# Side-chain swaps in an antibody Fv directed at TraK

The target is the TraK protein of Gammaproteobacteria, possibly a single domain of it. The site is a mostly helical surface that includes a short connecting loop.

Target sequence: MELLEELRNAKLKKPPANGKVAFLRNIDQIKAALDQGYTAVDVWRVMHDQGEVKVKYNQFALYVRRFIRETKQ

Starting Fv: VH: EVQLVQSGAEVKKPGASVKVSCKASGYTFTEGNIHWVRQAPGQGLEWIGGIDLFFETIKYRRKFQGRVTMTADTSTSTVYMELSSLRSEDTAVYYCTRPELFSLSDIRTYWGQGTLVTVSS VL: DVQVTQSPSSLSASVGDRVTITCRSSQSVVSVFGLSFLSWYLHKPGKAPQLLIYGASNRASGVPDRFSGSGSGTDFTLTISSLQPEDFATYYCLQIDGGLWTFGQGTKVEIK

The predicted pose of the binder on its target:
Amino acid sequence: MELLEELRNAKLKKPPANGKVAFLRNIDQIKAALDQGYTAVDVWRVMHDQGEVKVKYNQFALYVRRFIRETKQ
Amino acid sequence: EVQLVQSGAEVKKPGASVKVSCKASGYTFTEGNIHWVRQAPGQGLEWIGGIDLFFETIKYRRKFQGRVTMTADTSTSTVYMELSSLRSEDTAVYYCTRPELFSLSDIRTYWGQGTLVTVSS
Amino acid sequence: DVQVTQSPSSLSASVGDRVTITCRSSQSVVSVFGLSFLSWYLHKPGKAPQLLIYGASNRASGVPDRFSGSGSGTDFTLTISSLQPEDFATYYCLQIDGGLWTFGQGTKVEIK
Repeated sequence: MELLEELRNAKLKKPPANGKVAFLRNIDQIKAALDQGYTAVDVWRVMHDQGEVKVKYNQFALYVRRFIRETKQ
Repeated sequence: EVQLVQSGAEVKKPGASVKVSCKASGYTFTEGNIHWVRQAPGQGLEWIGGIDLFFETIKYRRKFQGRVTMTADTSTSTVYMELSSLRSEDTAVYYCTRPELFSLSDIRTYWGQGTLVTVSS
Repeated sequence: DVQVTQSPSSLSASVGDRVTITCRSSQSVVSVFGLSFLSWYLHKPGKAPQLLIYGASNRASGVPDRFSGSGSGTDFTLTISSLQPEDFATYYCLQIDGGLWTFGQGTKVEIK
């Protein structure tokens, strides 16, 4: 099924662009929650349930590593 | 299911050290935190410190800075708390706890069974 | 350093009584995504502490409706609307600030 394969490949190649924007828009609050003792999965679950992010946890965790953990040094 | 299993009771003399283990199961060990809380006889709950395995950071209550060391062994999913220069007032039940609320279907914190450390001459 | 003071330190009550415990912090409790970094625990001798309330006002899993939390800023309240026999215990508030934990001194609830 060529269409189904094309859709699967598109999903695997790029995360949704608006997911990164949603993360970066909230990054100061995400940092604040993490600094206060919530884990990345706790923050993701709360934000996801509130509709503030729509990405799955694995993608959210990559954003935390890239934009928060790695920029700390 | 999440479980935190601690090492057994210990009796120590003043000036010695104690190392309590906390073996975790039922969640992704390297994405979580472990904190240590104690209760001495007739006293309230007292936080000792915590280790964040995701960010690889450790924080201690100021009172324990210099006497406590927390480490982790990811191959055994075990966190250790070592308290040195023991005094009689360090006699307490020591608990490890996982503070994360939202990683699982239940919203709760998970605690080890407690380890009694007795410091006496 | 954050200081957290509970009031009262102890109280005596009968089954069916309404119990109110307060928690006051020396530093405003941070709130992120609508959740305050203030929680309430129940502790009985010989057992591990049990989470009752997280985010100042949300019940943990399995916690009965008679437990409720409220407050913001520096002043927080735990209410037990109708005390039950299993509720005789010591209650602690916990503030987390900058990853550092501060427990209140505890409130012992005893049978009258």

All structures and outcomes here are model predictions, and experiments might show something different. Numbering is sequential along each chain and follows no antibody scheme. Binder residues are marked heavy-chain or light-chain, and the starting Fv is the first running best.

## 1. Heavy-chain F54Y/E56R

Logged F54Y/E56R: predicted affinity worsens. Beforehand, heavy-chain Phe54 rests against target Ala40, Val64 and Arg65, and heavy-chain Glu56 forms a salt bridge with target Arg69. The variant has no reliable pose. Charge repulsion or a poorly accommodated hydroxyl could be responsible, and both swaps are dropped.

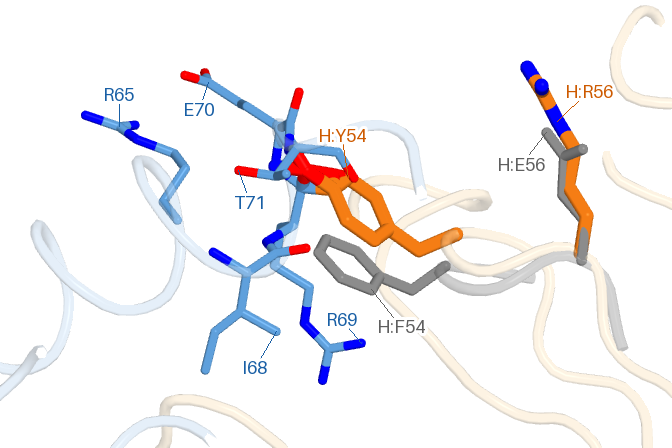
Heavy-chain F54Y/E56R near target Arg65, Ile68 and Arg69, with old side chains in gray overlaid on the new pose, new ones in orange and target residues in blue. Only one of the repeated predictions is pictured each time, with dashes for its possible hydrogen bonds; the text goes by what most predictions agree on, which may be fewer bonds.

## 2. Light-chain F33S/G99H

With F33S/G99H, modelled binding deteriorates sharply versus the running best. Light-chain Phe33 in CDR-L1 covers target Gln29, Ala33, Val43 and Met47, while light-chain Gly99 hydrogen-bonds to target Asp35, backbone to backbone. The new pose is uncertain, but serine probably cannot cover that largely nonpolar patch. Neither swap is kept.

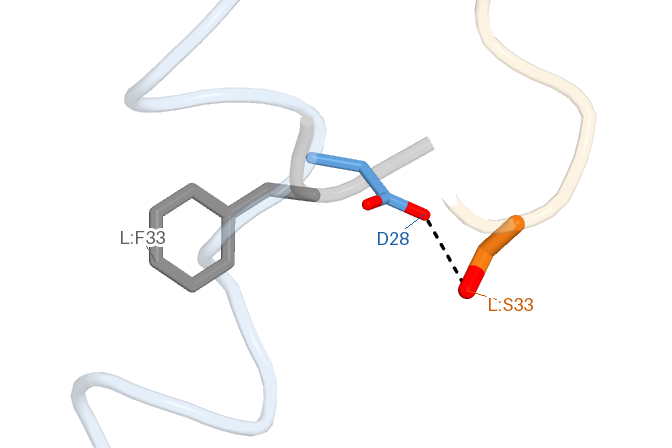
Light-chain F33S near target Asp28, with the old binder overlaid on the new pose.

## 3. Light-chain G99A

Against the running best, G99A is expected to lose on binding. The complex cannot be placed with confidence. An added methyl may crowd CDR-L3 or disfavor the conformation that bonds to target Asp35, so glycine stays.

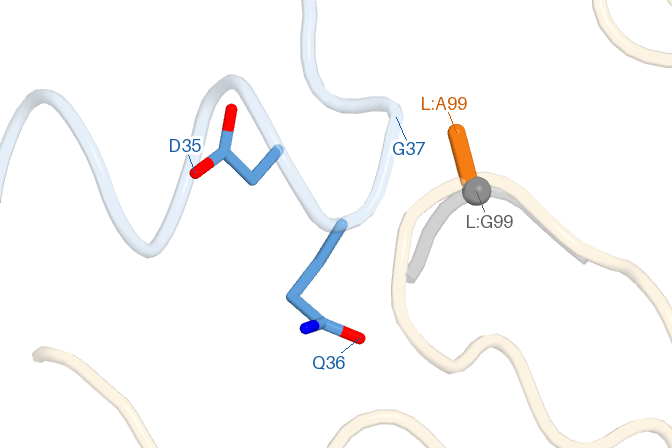
Light-chain G99A beside target Asp35, Gln36 and Gly37.

## 4. Light-chain V32I/F33A

Computationally, the binder carrying V32I/F33A binds far less favorably than the running best. Light-chain Val32 originally touches target Ala32 and Ala33, next to the light-chain Phe33 ring. Removing that ring plausibly costs hydrophobic burial, though no dependable pose confirms it. The pair is discarded.

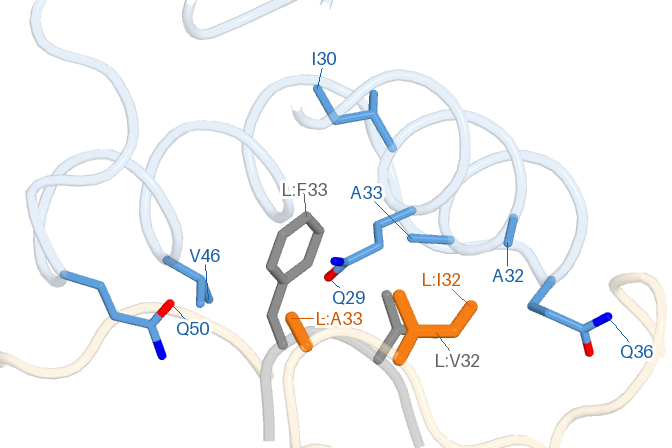
Light-chain V32I/F33A with target Gln29, Ala32, Ala33 and Val46.

## 5. Heavy-chain E31Q, light-chain I96H

The binder bearing E31Q/I96H is predicted to underperform the running best by a wide margin. Heavy-chain Glu31 lies against target Tyr57, and light-chain Ile96 only grazes target Gln36. These modest contacts do not explain the loss, and the new pose is unresolved. Both original residues stay.

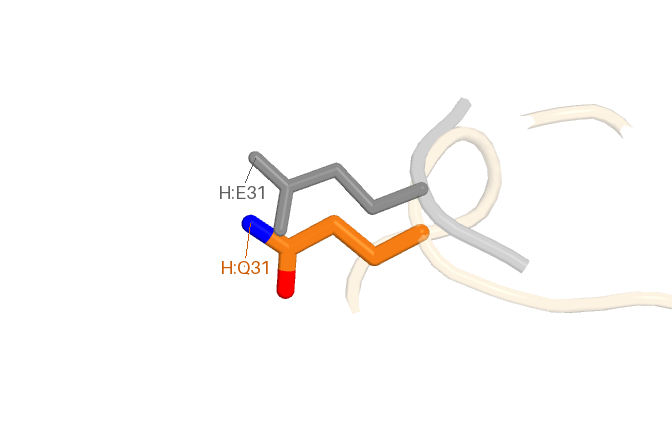
Heavy-chain E31Q, with the old binder overlaid on the new pose and no target residue close enough to draw.

## 6. Heavy-chain F102I, light-chain F37L

Logged F102I/F37L: predicted affinity improves greatly, and this becomes the running best. Heavy-chain Phe102 in CDR-H3 contacts target Asp42, Arg45 and Val46, whereas isoleucine merely brushes Arg45. Neighboring heavy-chain Leu101 takes over, gaining packing against target Asp42 and Val46 and a backbone hydrogen bond to Arg45.

Light-chain Leu37 retains the contacts with target Gln36 and Tyr38, although light-chain Val30 and Val32 lose some packing. The smaller side chains may let CDR-H3 seat better, but neither swap can be credited alone.

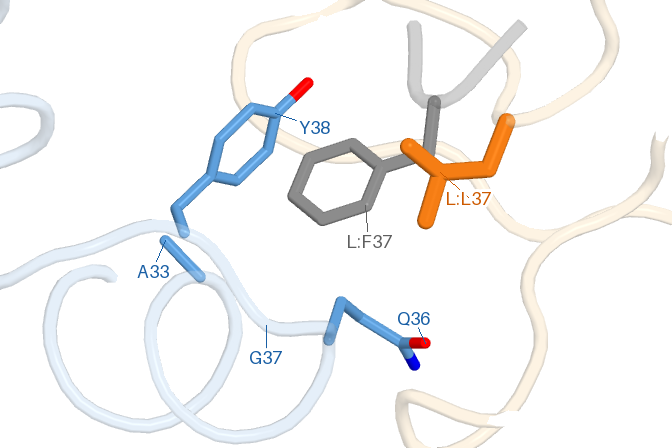
Light-chain F37L beside target Gln36, Gly37 and Tyr38.

## 7. Heavy-chain I107M

With I107M, modelled binding improves over the running best, and the swap is carried forward. Isoleucine skims target Tyr38, while methionine has no persistent target contact, so the benefit is probably indirect. Heavy-chain Glu100 gains a salt bridge to target Arg45, the heavy-chain Phe54 backbone bonds to target Arg69, and light-chain Val32 regains target Ala32. The bond from light-chain Gly99 to target Asp35 is lost.

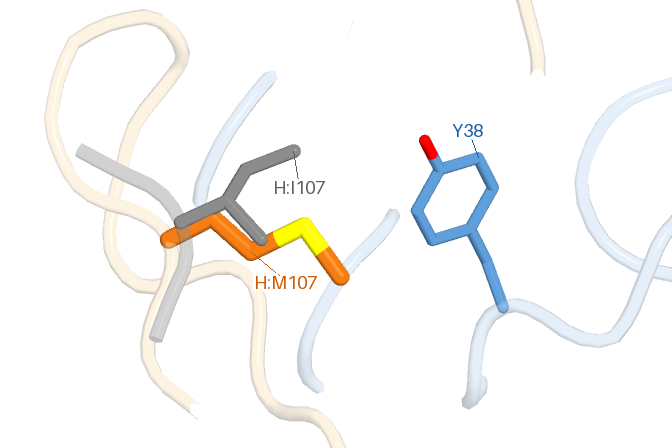
Heavy-chain I107M with target Tyr38.

## 8. Heavy-chain P99L/L101I

Against the running best, P99L/L101I is predicted to lose on binding and is set aside. Both positions keep their contacts, with heavy-chain Ile101 still against target Tyr38, Asp42 and Val46. However, the salt bridge to target Arg45 and the packing on target Ala32 disappear. Losing proline's rigidity or adding a branch near the backbone may shift the loop.

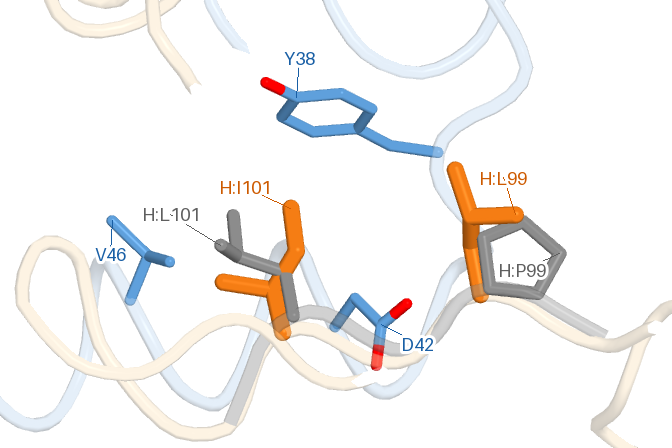
Heavy-chain P99L/L101I with target Tyr38, Asp42 and Val46.

## 9. Heavy-chain I102Y, light-chain F33K

Computationally, I102Y/F33K binds much less favorably than the running best and is rejected. Heavy-chain Ile102 is marginal, whereas light-chain Phe33 covers a patch that now includes target Val46. No trustworthy pose emerges, but burying a lysine charge there would probably be costly.

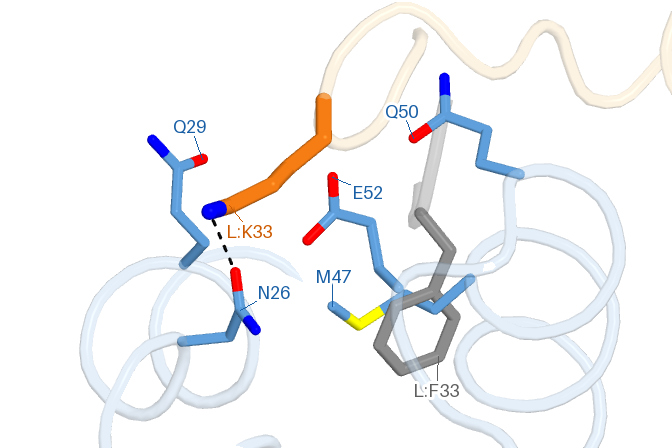
Light-chain F33K near target Gln29, Met47 and Gln50, with the old binder overlaid on the new pose.

## 10. Light-chain V32A/F33L

The binder bearing V32A/F33L falls far below the running best in predicted binding. Light-chain position 32 trades target Ala32, Ala33, Gln36 and Tyr38 for Gln29. Light-chain Leu33 keeps part of the ring's patch and adds target Tyr38, but misses Gln29 and Met47. The smaller pair seems to fill this surface poorly and is dropped.

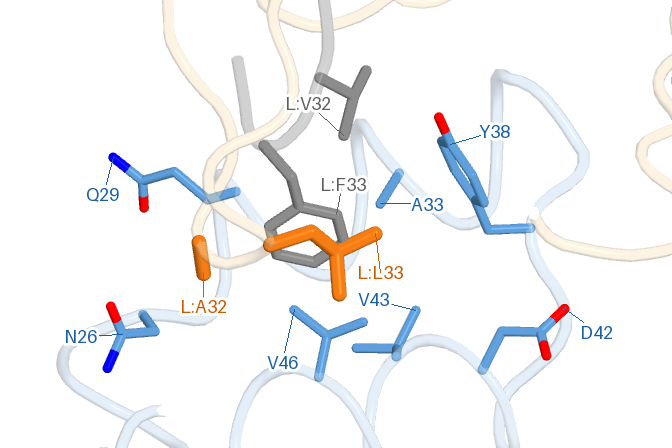
Light-chain V32A/F33L with target Gln29, Ala33, Tyr38 and Val43.

## 11. Heavy-chain E31N

Logged E31N: predicted affinity is roughly maintained. Asparagine keeps the contact with target Tyr57 and adds Val41, suggesting that this CDR-H1 position needs no negative charge. The running best retains glutamate.

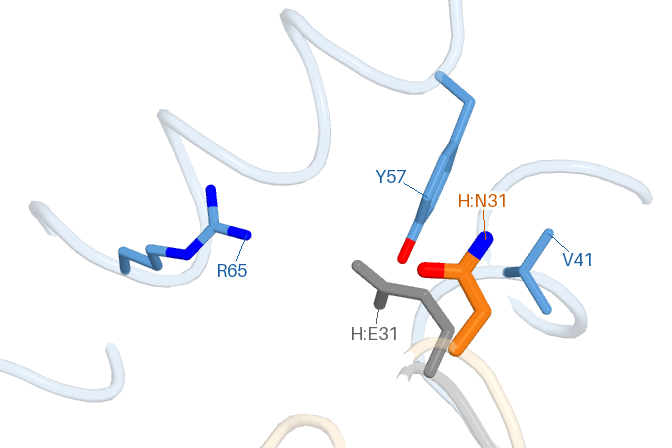
Heavy-chain E31N with target Val41, Tyr57 and Arg65.

## 12. Light-chain V30Y/D97L

With V30Y/D97L, computed binding deteriorates steeply versus the running best. Light-chain Tyr30 presses on target Gln36, which valine only brushes, and light-chain Val32 loses its own contact there. Light-chain position 97 remains peripheral. Tyrosine may displace its neighbor, but the contacts hardly explain so large a loss. Neither swap is kept.

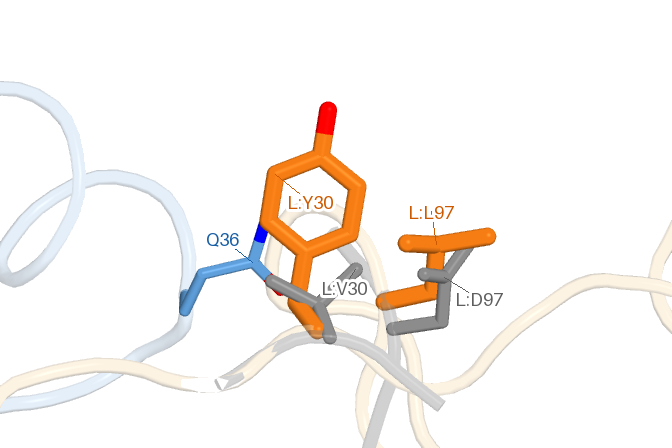
Light-chain V30Y/D97L around target Gln36.

## 13. Heavy-chain N33L, light-chain F33I

Against the running best, N33L/F33I is expected to lose on binding and is dropped. Heavy-chain Asn33 touches target Thr39 and hydrogen-bonds to the Gly37 backbone, a bond leucine's side chain cannot make. Light-chain Ile33 reaches target Ala33 and Tyr38 but gives up Gln29, Val43, Val46 and Met47. Either loss could matter, despite a new bond from the light-chain Gly99 backbone to target Gln36.

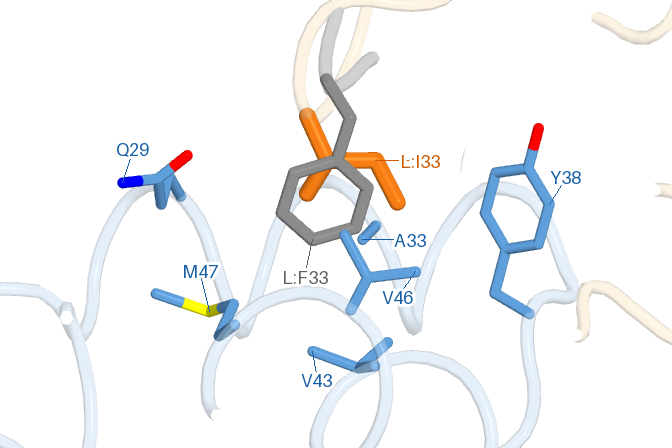
Light-chain F33I with target Ala33, Tyr38, Val43 and Met47.

## 14. Light-chain L35D

Computationally, L35D binds comparably to the running best and is not adopted. Leucine's faint contact with target Tyr38 vanishes. Light-chain Ser31 and Val30 gain hydrogen bonds to target Tyr38 and Gln36, respectively, while heavy-chain Asn33 loses its bond to target Gly37. The gains and losses may cancel.

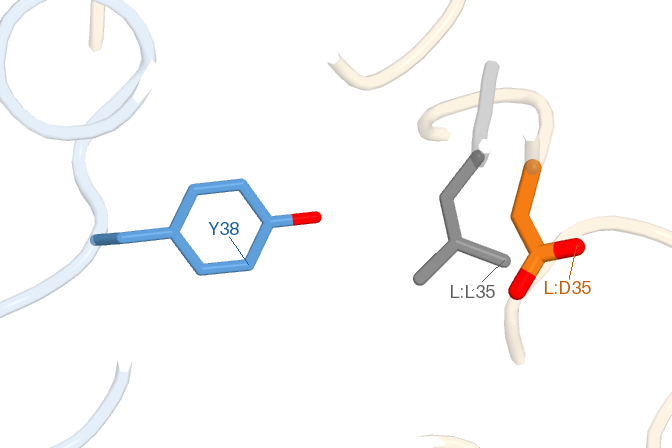
Light-chain L35D with target Tyr38.

## 15. Heavy-chain E31W, light-chain I96Y

The binder bearing E31W/I96Y is expected to underperform the running best badly and is discarded. Large rings replace residues beside target Tyr57 and Gln36, and the pose becomes uncertain. Crowding is plausible. Variant 5 changes the same two positions, so it cannot separate their effects.

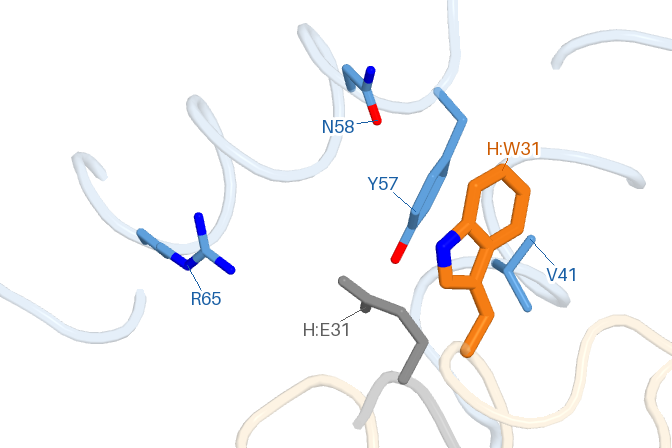
Heavy-chain E31W with target Val41, Tyr57 and Asn58.

## 16. Heavy-chain F55L, light-chain L37M

Logged F55L/L37M: predicted affinity improves, giving a new running best. Heavy-chain Phe55 contacts target Leu34, Val64, Ile68 and Arg69, while leucine keeps only Leu34. Light-chain Met37 preserves the packing on target Gln36 and Tyr38. Light-chain Gly99 recovers its bond to target Asp35, and heavy-chain Asn33 loses its bond to target Gly37. Better seating may outweigh the reduced packing, though the contacts do not settle why or which swap helps.

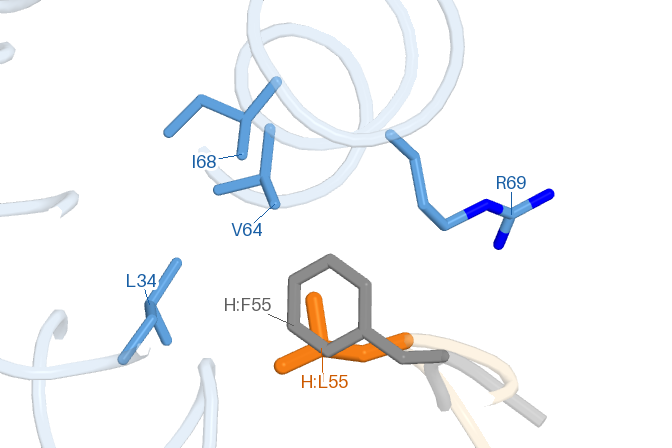
Heavy-chain F55L with target Leu34, Val64, Ile68 and Arg69.

## 17. Heavy-chain E31D, light-chain V30P

With E31D/V30P, modelled binding holds about steady versus the running best. The shorter heavy-chain Asp31 keeps target Tyr57 but loses Val41, while light-chain Pro30 sits more closely against target Gln36. These small changes may offset each other, and neither is carried forward.

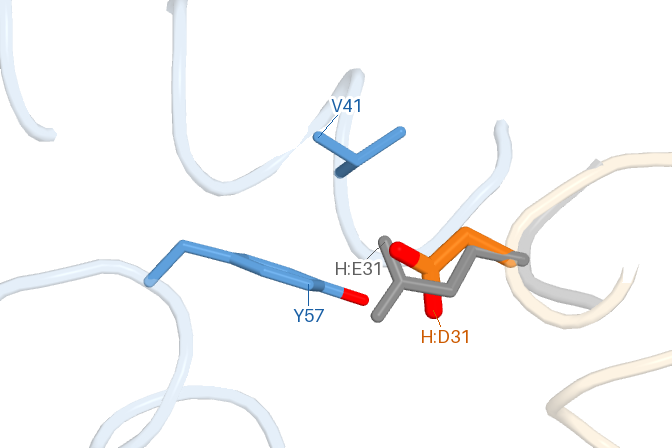
Heavy-chain E31D with target Val41 and Tyr57.

## 18. Heavy-chain D52S, light-chain D97N

Against the running best, D52S/D97N roughly ties on predicted binding. Heavy-chain position 52 loses glancing contacts with target Tyr38 and Thr39, light-chain position 97 still grazes target Gln36, and heavy-chain Asn33 regains its bond to target Gly37. Neither charge appears essential, but the running best is unchanged.

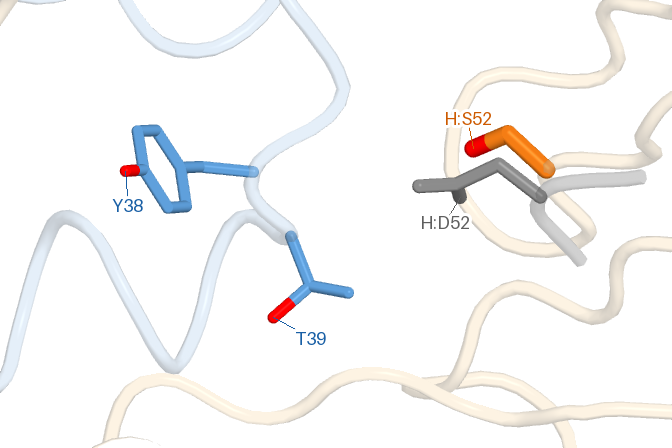
Heavy-chain D52S with target Tyr38 and Thr39.

## The overall best

Variant 16 ranks highest, with predicted binding far better than the start and a confidently modelled interface. It carries heavy-chain F55L/F102I/I107M and light-chain F37M, the last by way of leucine.

Final Fv: VH: EVQLVQSGAEVKKPGASVKVSCKASGYTFTEGNIHWVRQAPGQGLEWIGGIDLFLETIKYRRKFQGRVTMTADTSTSTVYMELSSLRSEDTAVYYCTRPELISLSDMRTYWGQGTLVTVSS VL: DVQVTQSPSSLSASVGDRVTITCRSSQSVVSVFGLSMLSWYLHKPGKAPQLLIYGASNRASGVPDRFSGSGSGTDFTLTISSLQPEDFATYYCLQIDGGLWTFGQGTKVEIK

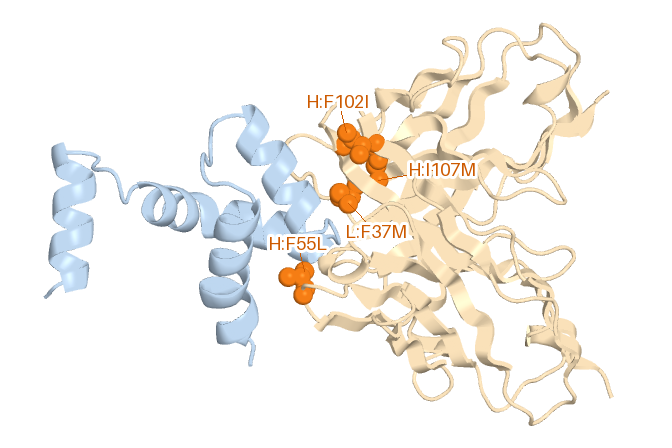
The whole final complex, with the target pale blue, the binder pale orange and side chains that differ from the start as orange spheres.

## What this target wants from a binder

The predictions favor phenylalanine at light-chain 33, supported by valine at 32, over the target patch around Ala33, Val43, Val46 and Met47. Every variant replacing that ring ranks lower, although each includes a second swap. In CDR-H3, they favor heavy-chain Leu101 for hydrophobic packing and backbone bonds to target Asp42 and Arg45, with acidic heavy-chain Glu100 also pairing with that arginine.

Heavy-chain Phe54 supplies a ring against target Ala40, Ala61 and Val64, and the small, polar heavy-chain Asn33 meets the target loop. Light-chain Gly98 and Gly99 offer backbone bonds to target Gln36 and Asp35. The preferred combinations have aliphatic side chains in place of rings at heavy-chain 55 and 102 and light-chain 37, plus methionine at heavy-chain 107. Heavy-chain 31 tolerates small polar residues.

The predictions argue against even alanine at light-chain 99. From paired swaps, and so less certainly, they also disfavor arginine at heavy-chain 56, disturbing heavy-chain Pro99 and Leu101, rings at light-chain 96, and tyrosine at light-chain 30 combined with leucine at 97.